# Designing a minibinder for a glycolipid transfer protein domain

The target is a glycolipid transfer protein domain-containing protein from flowering plants (Mesangiospermae), possibly a single domain of it. The site is a largely nonpolar helical surface bordered by loops and charged side chains.

Target sequence: MDEDDEFEDAGTGTPLSAIAEAFEELSSNHDLMLKPFCHACSYVSVLFGSLGIAFKFAELEYVSKVRDLTEASEIFGSLNSILDYDVRNDTVRTPGSLSRNLRRVRQGLDLIRALFQNFLSTYDDSLKEAASMAYAKVCAPYHTWAVRTAVSAGMCALPTRDQLLIKLNETDDSAEREMRRYIDASLPIIEYIDKLYISRNISLDW

The binder has 70 residues, with two helices joined by a long loop.

Starting sequence: MTIDEIIARLQDAIDKVESWLEENPNAPDDDDADDAADDGSGGGSPTSRADAKYALRYARVILADVEAQQ

Predicted starting complex, target first:
């Protein structure tokens, strides 16, 4: 009698709980295989769609890159193997490469982690401050002037805190619980991905 | 912010990027336009025409959505 009887997503309660469960399962296996990784990332794709039009910049890039990695998972078994392939071919930073796509997917995961941290630490009725701080930390260093200018304006169109919680079918308390689960589970995954590059002497300034 | 203020901010950003495109016809064009925004090399990299077009696409989508709310 303690289980949630609501059926909003295939066996999960809310979008946030589905994401948290997926990343908790993923982080319990420290050998990151590409298929399970892409499956977990697909839940975050759904979240980008729910965050509203202001996150379109992240959604447009993140979703296509997860799709490309998912297709590649039919050939490559692990995240290490796509890095090895691209290092061998000198294509790690080449637009469209799997390693570059992975780098961009990692940025989306970290953007959401930073957004949730800021959401939990502020009680502003608008999400603008939380999202702007997350963008400034995670994405802006890697964006050009034109993109930063457009994104800064787009942040003005964010939903209110309450509107977001309604979209996600969360209360303040349940959102805090599920967001903390994602924050904790995603961090080691993000760090693991960064080490794939660093261990191969690839800088992360791109 | 009011809807009118949001529209003004979006239009201002669009105007700035459009002006840049008109004033920089010889700036590099990136044939991989879908990935242009992914190559955000902080303040050290010049804006490409593909980056500018991506920025306009993004801002215009939001502007249309906000205008529809009126």
């Amino acid at each position: 009698m303690d289980e949630d009887d609501e059926f909003e997503d295939a066996g999960t309660g809310t979008p946030l709980s589905a994401i948290a469960e997926a990343f908790e399962e993923l982080s319990s296996n420290h050998d990151l295989m590409l298929k399970p990784f892409c499956h977990a990332c697909s839940y975050v794709s759904v979240l980008f769609g729910s965050l509203g039009i202001a996150f379109k910049f992240a959604e447009l890039e993140y979703v296509s890159k997860v799709r490309d990695l998912t297709e590649a998972s039919e050939i490559f078994g692990s995240l290490n193997s796509i890095l090895d392939y691209d290092v061998r071919n000198d294509t790690v930073r080449t637009p469209g490469s799997l390693s570059r796509n992975l780098r961009r997917v990692r940025q989306g995961l970290d953007l959401i982690r930073a957004l949730f941290q800021n959401f939990l630490s502020t009680y502003d009725d608008s999400l603008k401050e939380a999202a702007s701080m997350a963008y400034a930390k995670v994405c802006a260093p890697y964006h050009t002037w034109a993109v930063r200018t457009a994104v800064s304006a787009g942040m003005c169109a964010l939903p209110t805190r309450d509107q977001l919680l309604i979209k996600l079918n969360e209360t303040d308390d349940s959102a805090e619980r599920e967001m903390r689960r994602y924050i904790d589970a995603s961090l080691p995954i993000i760090e693991y991905i960064d080490k794939l590059y660093i261990s191969r002497n690839i800088s992360l300034d791109w | 912010m009011t809807i009118d203020e949001i529209i003004a901010r979006l239009q201002d950003a669009i105007d700035k990027v459009e002006s840049w495109l008109e004033e920089n016809p010889n700036a590099p064009d990136d044939d991989d336009a879908d990935d242009a925004a992914d190559d955000g090399s902080g303040g050290g990299s010049p804006t490409s025409r593909a980056d500018a077009k991506y920025a306009l696409r993004y801002a215009r989508v939001i502007l249309a959505d906000v205008e529809a709310q009126q």

All structures and binding outcomes here are computer predictions, not measurements. Each candidate is made from and compared with the template, the best design so far. Substituted residues belong to the binder, and the partners they touch belong to the target.

## The helical face and its surroundings

Problem: In helix 2, Y54 grazes target K56, F57, L60 and V147. Binder Y58 hydrogen-bonds to the target A54 backbone and nestles among A54, K56, F57, A150, V151 and G154. What does Y54->H + Y58->A do?

Solution: Predicted affinity decreases sharply, and no reliable pose emerges. Losing the well-connected Y58 ring is the likely cause, though neither substitution is tested alone.

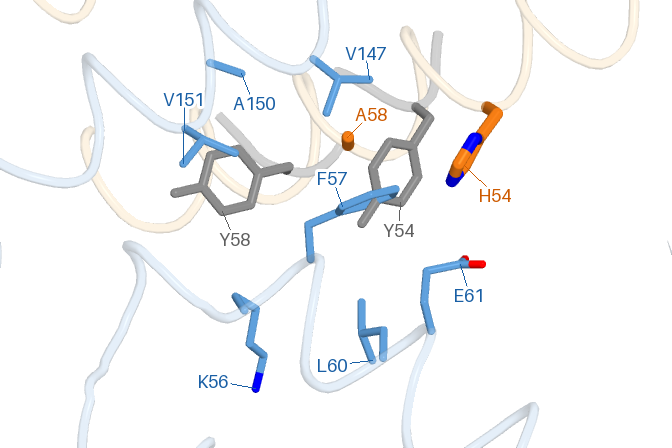
Y58->A + Y54->H near target K56, F57 and V151, with old side chains gray, new ones orange and target residues blue. Only one of the repeated predictions is pictured each time, with dashes for its possible hydrogen bonds; the text follows the consensus of the predictions, so the two can differ.

Problem: Terminal M1 rests on target C156, loop G42 skims H143 and R148, and helix 2's A52 brushes A146. What follows from M1->F + G42->Q + A52->L?

Solution: Predicted binding is far weaker. The binder has no dependable placement, so crowding by the larger side chains is only a guess.

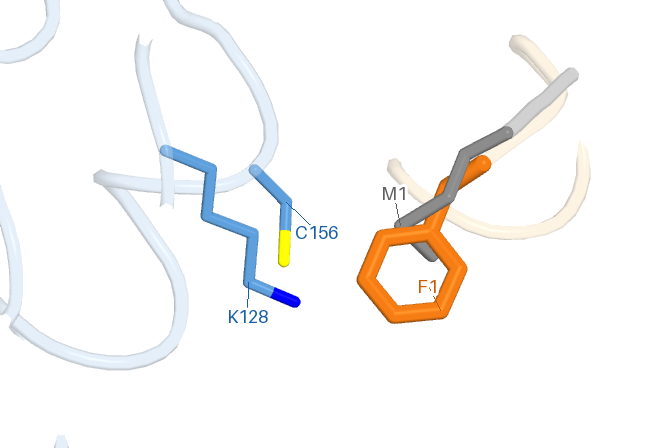
M1->F, overlaid on the earlier pose, near target K128 and C156.

Problem: L10 in helix 1 lies against target A153, while loop D32 grazes P95 and G96. How does L10->K + D32->R fare?

Solution: It is predicted to be very damaging. The pose becomes uncertain, plausibly because lysine brings charge onto a nonpolar patch.

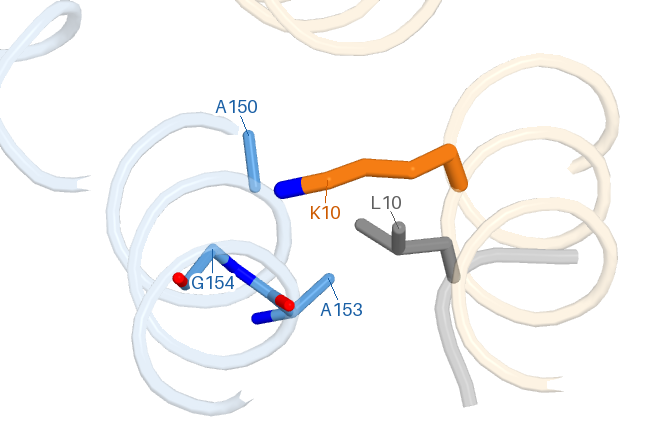
L10->K beside target A150, A153 and G154.

Problem: Helix 1's K16 lightly touches target W145, as helix 2's D65 does I53. What about K16->R + D65->E?

Solution: The modelled interaction gets weaker. Both longer side chains sit more firmly on their partners, but binder Y58 loses target G154, perhaps a sign of a poorer fit.

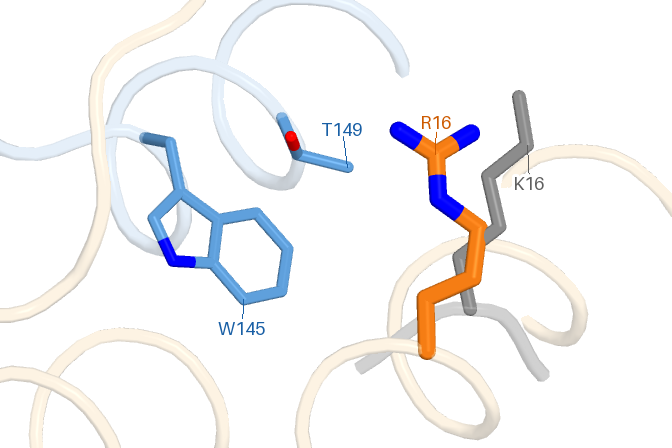
K16->R beside target W145 and T149.

## The long loop and neighbouring helix positions

Problem: Loop D35 skims target P95 and R100, loop G43 skims R148, and helix 2's I62 lies against I53 and G154. What does D35->Q + G43->D + I62->N change?

Solution: It is predicted to impair binding severely. The binder shifts: Q35 meets target V147, N62 keeps only I53, and helix 1 gains some contacts but loses those of V17 with A146 and W20 with W145. Polar asparagine may suit this nonpolar spot poorly.

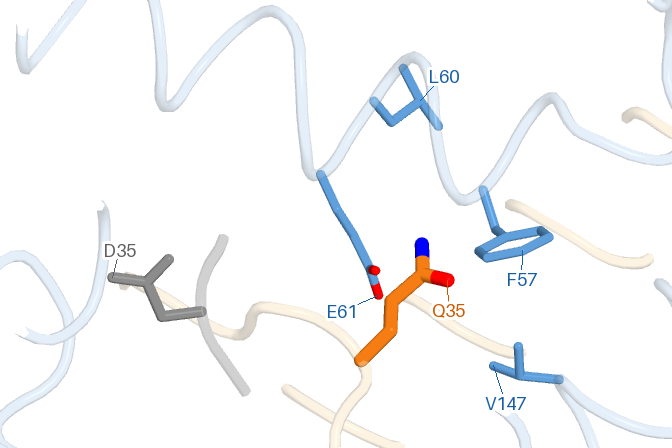
D35->Q near target F57, E61 and V147, with the old binder overlaid on the new pose.

Problem: In the loop, S41 has no steady partner and T47 brushes target T144, W145 and A146. How does S41->K + T47->R compare?

Solution: Predicted affinity decreases greatly. Neither new residue holds a contact, the pose moves, and binder Y58 loses target G154. Added positive charge may be unwelcome near the target's arginines.

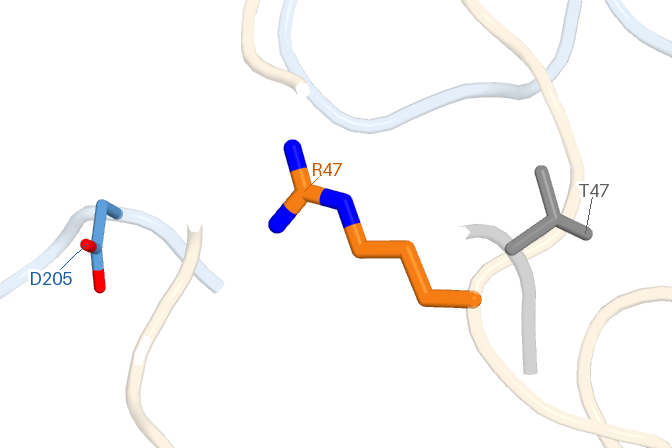
T47->R near target D205, with the old binder overlaid on the new pose.

Problem: D35 grazes target P95 and R100, loop G40 is unengaged, and D65 grazes I53. What comes of D35->W + G40->Y + D65->W?

Solution: The modelled interaction gets much weaker. W65 settles on target I53, while the loop aromatics find no partner. These contacts do not explain so large a loss.

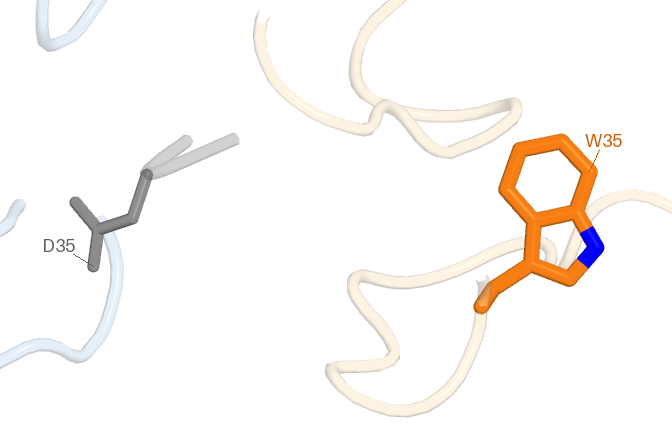
D35->W in overlaid poses, with no target residue near enough to draw.

Problem: Loop D38 brushes target R100 and R104, D39 has no steady partner, and Y54 skims the F57 patch. What does D38->E + D39->I + Y54->E do?

Solution: Predicted binding is much weaker. None of the three holds a contact, and in the shifted pose binder Y58 loses target G154. Glutamate probably replaces a ring poorly beside nonpolar side chains.

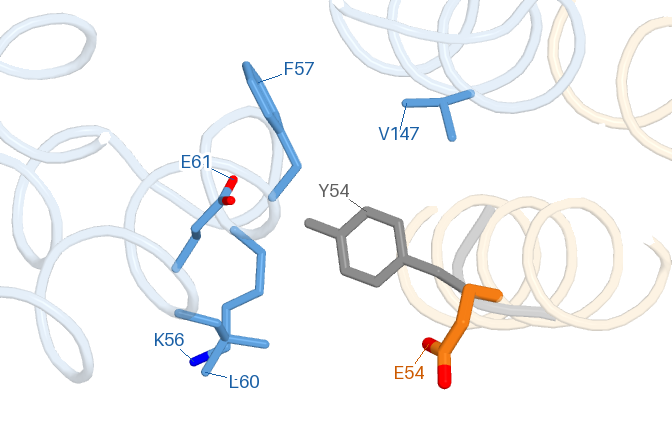
Y54->E near target F57, L60, E61 and V147.

Problem: K16 grazes target W145, D32 grazes P95 and G96, and T47 grazes T144 through A146. What about K16->Y + D32->L + T47->Q?

Solution: The combination is predicted to be highly damaging. Y16 meets target W145 and L32 meets P95, but Q47 disengages and the pose shifts. Binder V17 and W20 both lose W145, suggesting that the new ring displaces them.

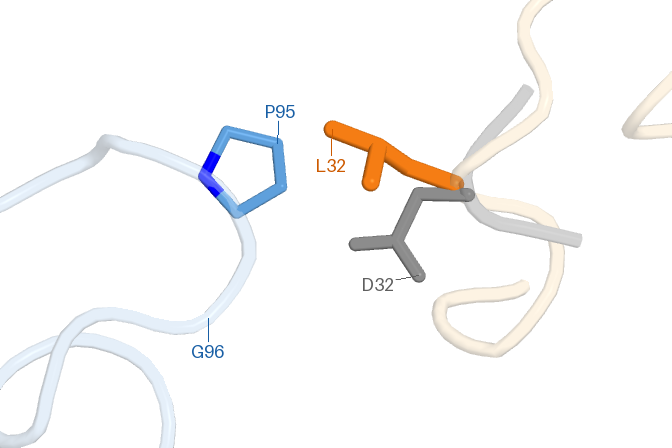
D32->L beside target P95 and G96.

Problem: S41 is unengaged, helix 2's D51 rests on target T144, and Y54 skims the F57 patch. How does S41->D + D51->S + Y54->F fare?

Solution: It is predicted to be tolerated, with little change, and the template stays. In a shifted pose, F54 leans on target F57, S51 only brushes T144, and binder D32 forms a salt bridge with target K65. Gains and losses may cancel.

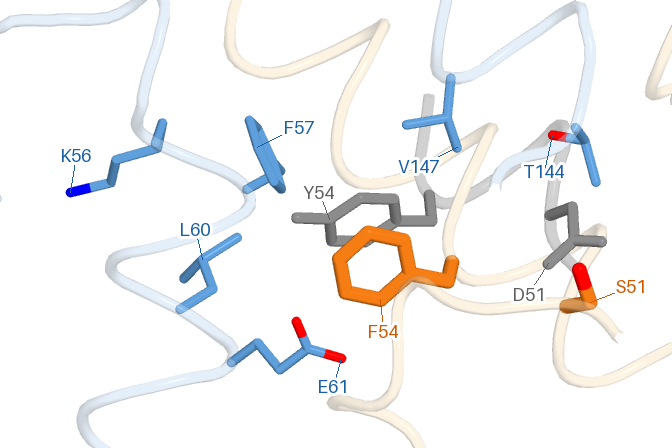
Y54->F + D51->S near target F57, T144 and V147.

## Around target T144, W145 and A146

Problem: V17 in helix 1 lies against target W145 and A146, and loop G44 has no steady partner. What follows from V17->I + G44->P?

Solution: Predicted affinity increases, and this candidate becomes the template. I17 keeps both partners, and P44 grazes target R148. Isoleucine may fill the space better, or proline may steady the loop.

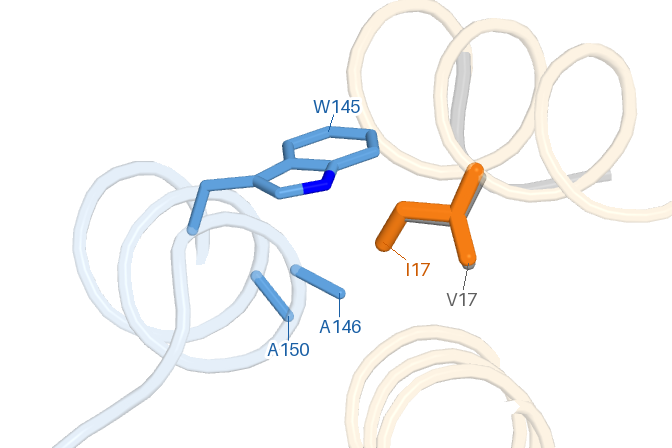
V17->I beside target W145, A146 and A150.

Problem: D51 touches target T144, Y58 holds the A54 backbone and nearby side chains, and I62 rests on I53. What does D51->G + Y58->E + I62->R do?

Solution: Predicted binding is far weaker, with no trustworthy pose. Charges probably suit these packing positions badly, and glycine may loosen helix 2.

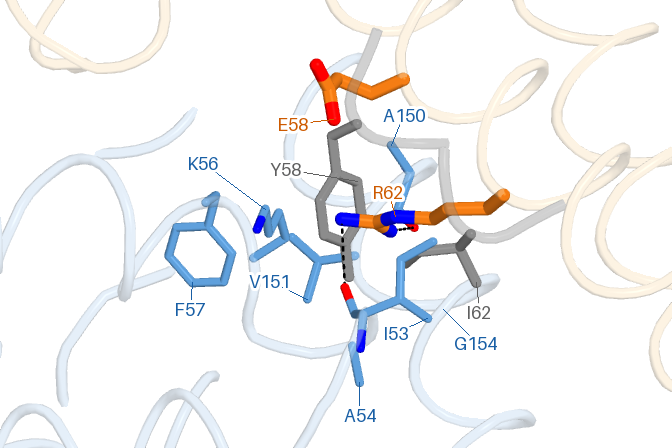
Y58->E + I62->R near target I53, A54, F57 and V151.

Problem: Helix 1's I6 sits on target C156, and helix 2's A55 on A146 and V147. How does I6->Y + A55->W compare?

Solution: The pair is predicted to impair binding greatly. No reliable pose remains, perhaps because tryptophan cannot fit where alanine sits.

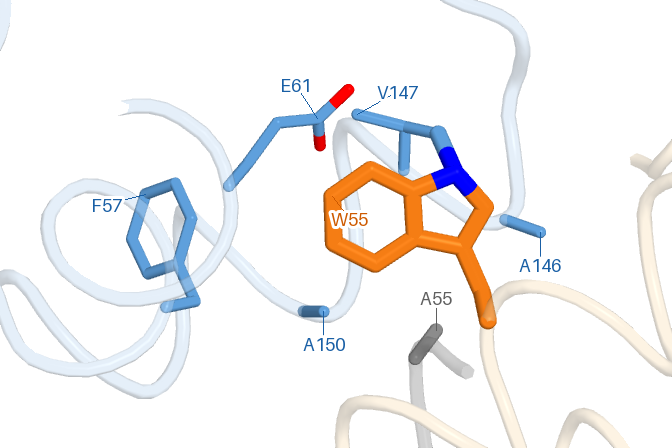
A55->W near target F57, A146 and V147.

Problem: Loop A33 is unengaged, and A52 brushes target A146. What about A33->L + A52->R?

Solution: Predicted affinity decreases steeply, leaving the pose unresolved. Both candidates that enlarge binder A52 end this way, hinting at limited room, though each carries other substitutions.

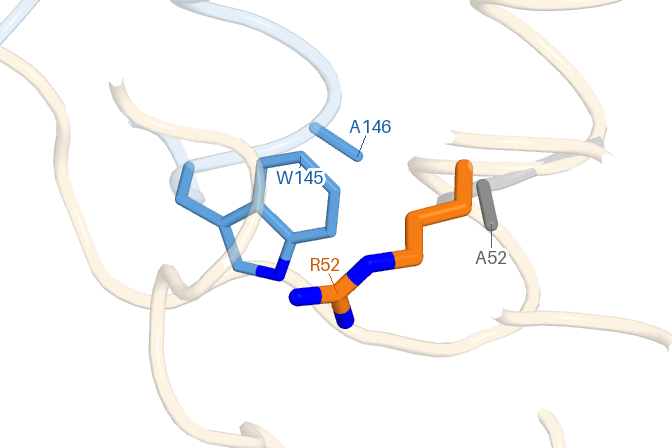
A52->R, overlaid on the earlier pose, near target W145 and A146.

Problem: Loop D34 grazes target T144, loop A36 has no steady partner, and D51 rests on T144. What comes of D34->L + A36->P + D51->S?

Solution: The modelled interaction gets stronger, making this the template. S51 hydrogen-bonds to target T144, P36 brushes it, L34 covers P95, and binder D35 gains a salt bridge with target K65. S51 lacks that hydrogen bond in the earlier tolerated candidate, so any benefit may depend on its surroundings.

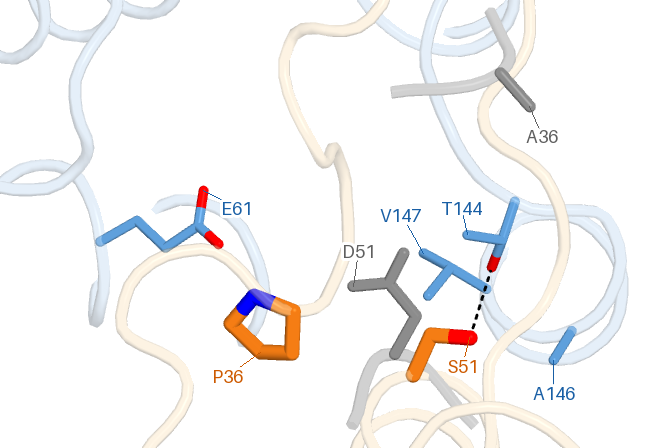
D51->S + A36->P near target T144, A146 and V147.

## The loop's rim and the patch at target I53

Problem: G42 skims target R93, D205 and W206, while helix 2's V61 lies against I53. What does G42->R + V61->F change?

Solution: Predicted binding is weaker. R42 reaches target D205 and F61 adds K56, but binder L34, D35 and A37 lose P95, K65 and H143, respectively. The disturbed loop likely outweighs the gains.

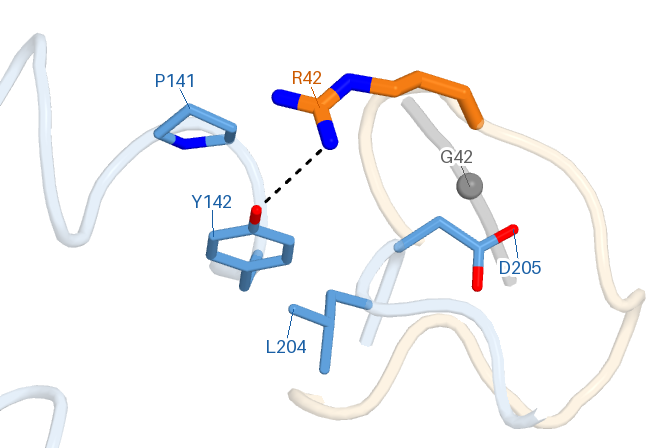
G42->R near target Y142 and D205, with the old binder overlaid on the new pose.

Problem: Helix 1's Q11 is unengaged, loop A37 touches target H143 and V147 and shares a backbone hydrogen bond with T144, and V61 touches I53. How does Q11->K + A37->P + V61->F fare?

Solution: It is predicted to be damaging. F61 again adds target K56, but P37 detaches, and binder L34 and D38 lose their P95 contact and R100 hydrogen bond. Proline, rigid and lacking an amide hydrogen, may disrupt the backbone pairing, although F61 could also contribute.

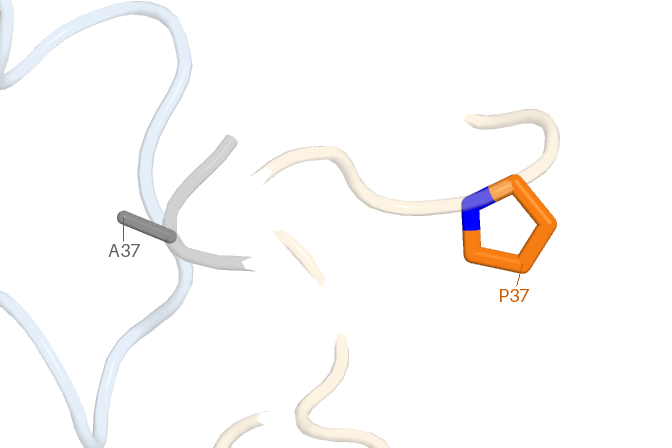
A37->P in overlaid poses, with no target residue near enough to draw.

Problem: D38 forms a salt bridge with target R104, hydrogen-bonds through its backbone to R100 and touches Y142. D39 grazes R100, and D65 grazes I53. What does D38->I + D39->G + D65->N do?

Solution: Predicted affinity decreases. I38 and G39 disengage, N65 leans on target I53, and binder D35 switches from target K65 to R104. Removing acidic groups beside the target's arginines probably unsettles the loop.

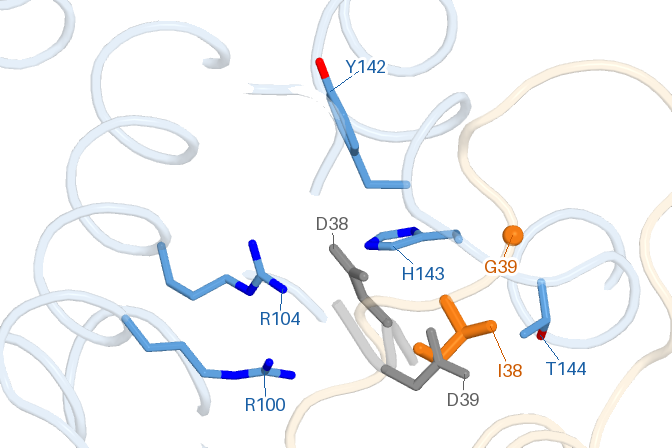
D38->I + D39->G near target R100, R104 and Y142.

## The whole interface

The best design carries V17->I + D34->L + A36->P + G44->P + D51->S. Its predicted binding is far stronger than the starting design's, and its interface is modelled with confidence.

Final sequence: MTIDEIIARLQDAIDKIESWLEENPNAPDDDDALDPADDGSGGPSPTSRASAKYALRYARVILADVEAQQ

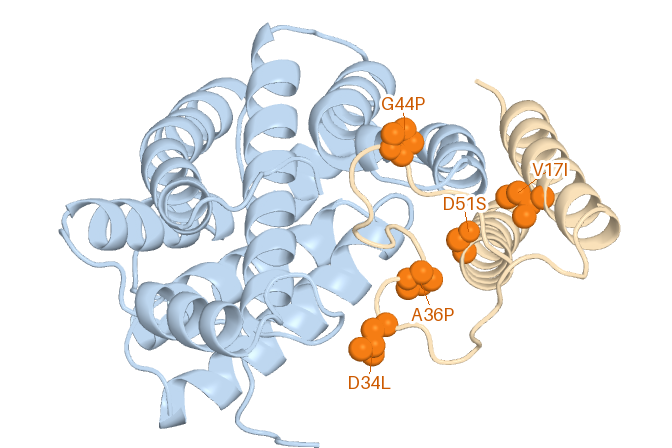
The final complex, with the target pale blue, the binder pale orange and substituted side chains as orange spheres.

The predictions favor a snug nonpolar helical face. Binder I6, L10, A13, I17 and W20 follow the target helix from A157 back to W145. On helix 2, they favor small residues at 52 and 55, rings at 54 and 58, and aliphatic V61 and I62 against target I53. Binder S51 offers a small hydroxyl to target T144.

In the binder's loop, they favor nonpolar L34 on target P95, an A37 backbone free to pair with T144, and acidic D35 and D38 facing target K65, R100 and R104. They disfavor charged or polar groups at binder 10, 58 and 62, bulk where the helices approach closely, and new contacts that displace existing ones. Because every candidate combines substitutions, these preferences for single positions remain inferences.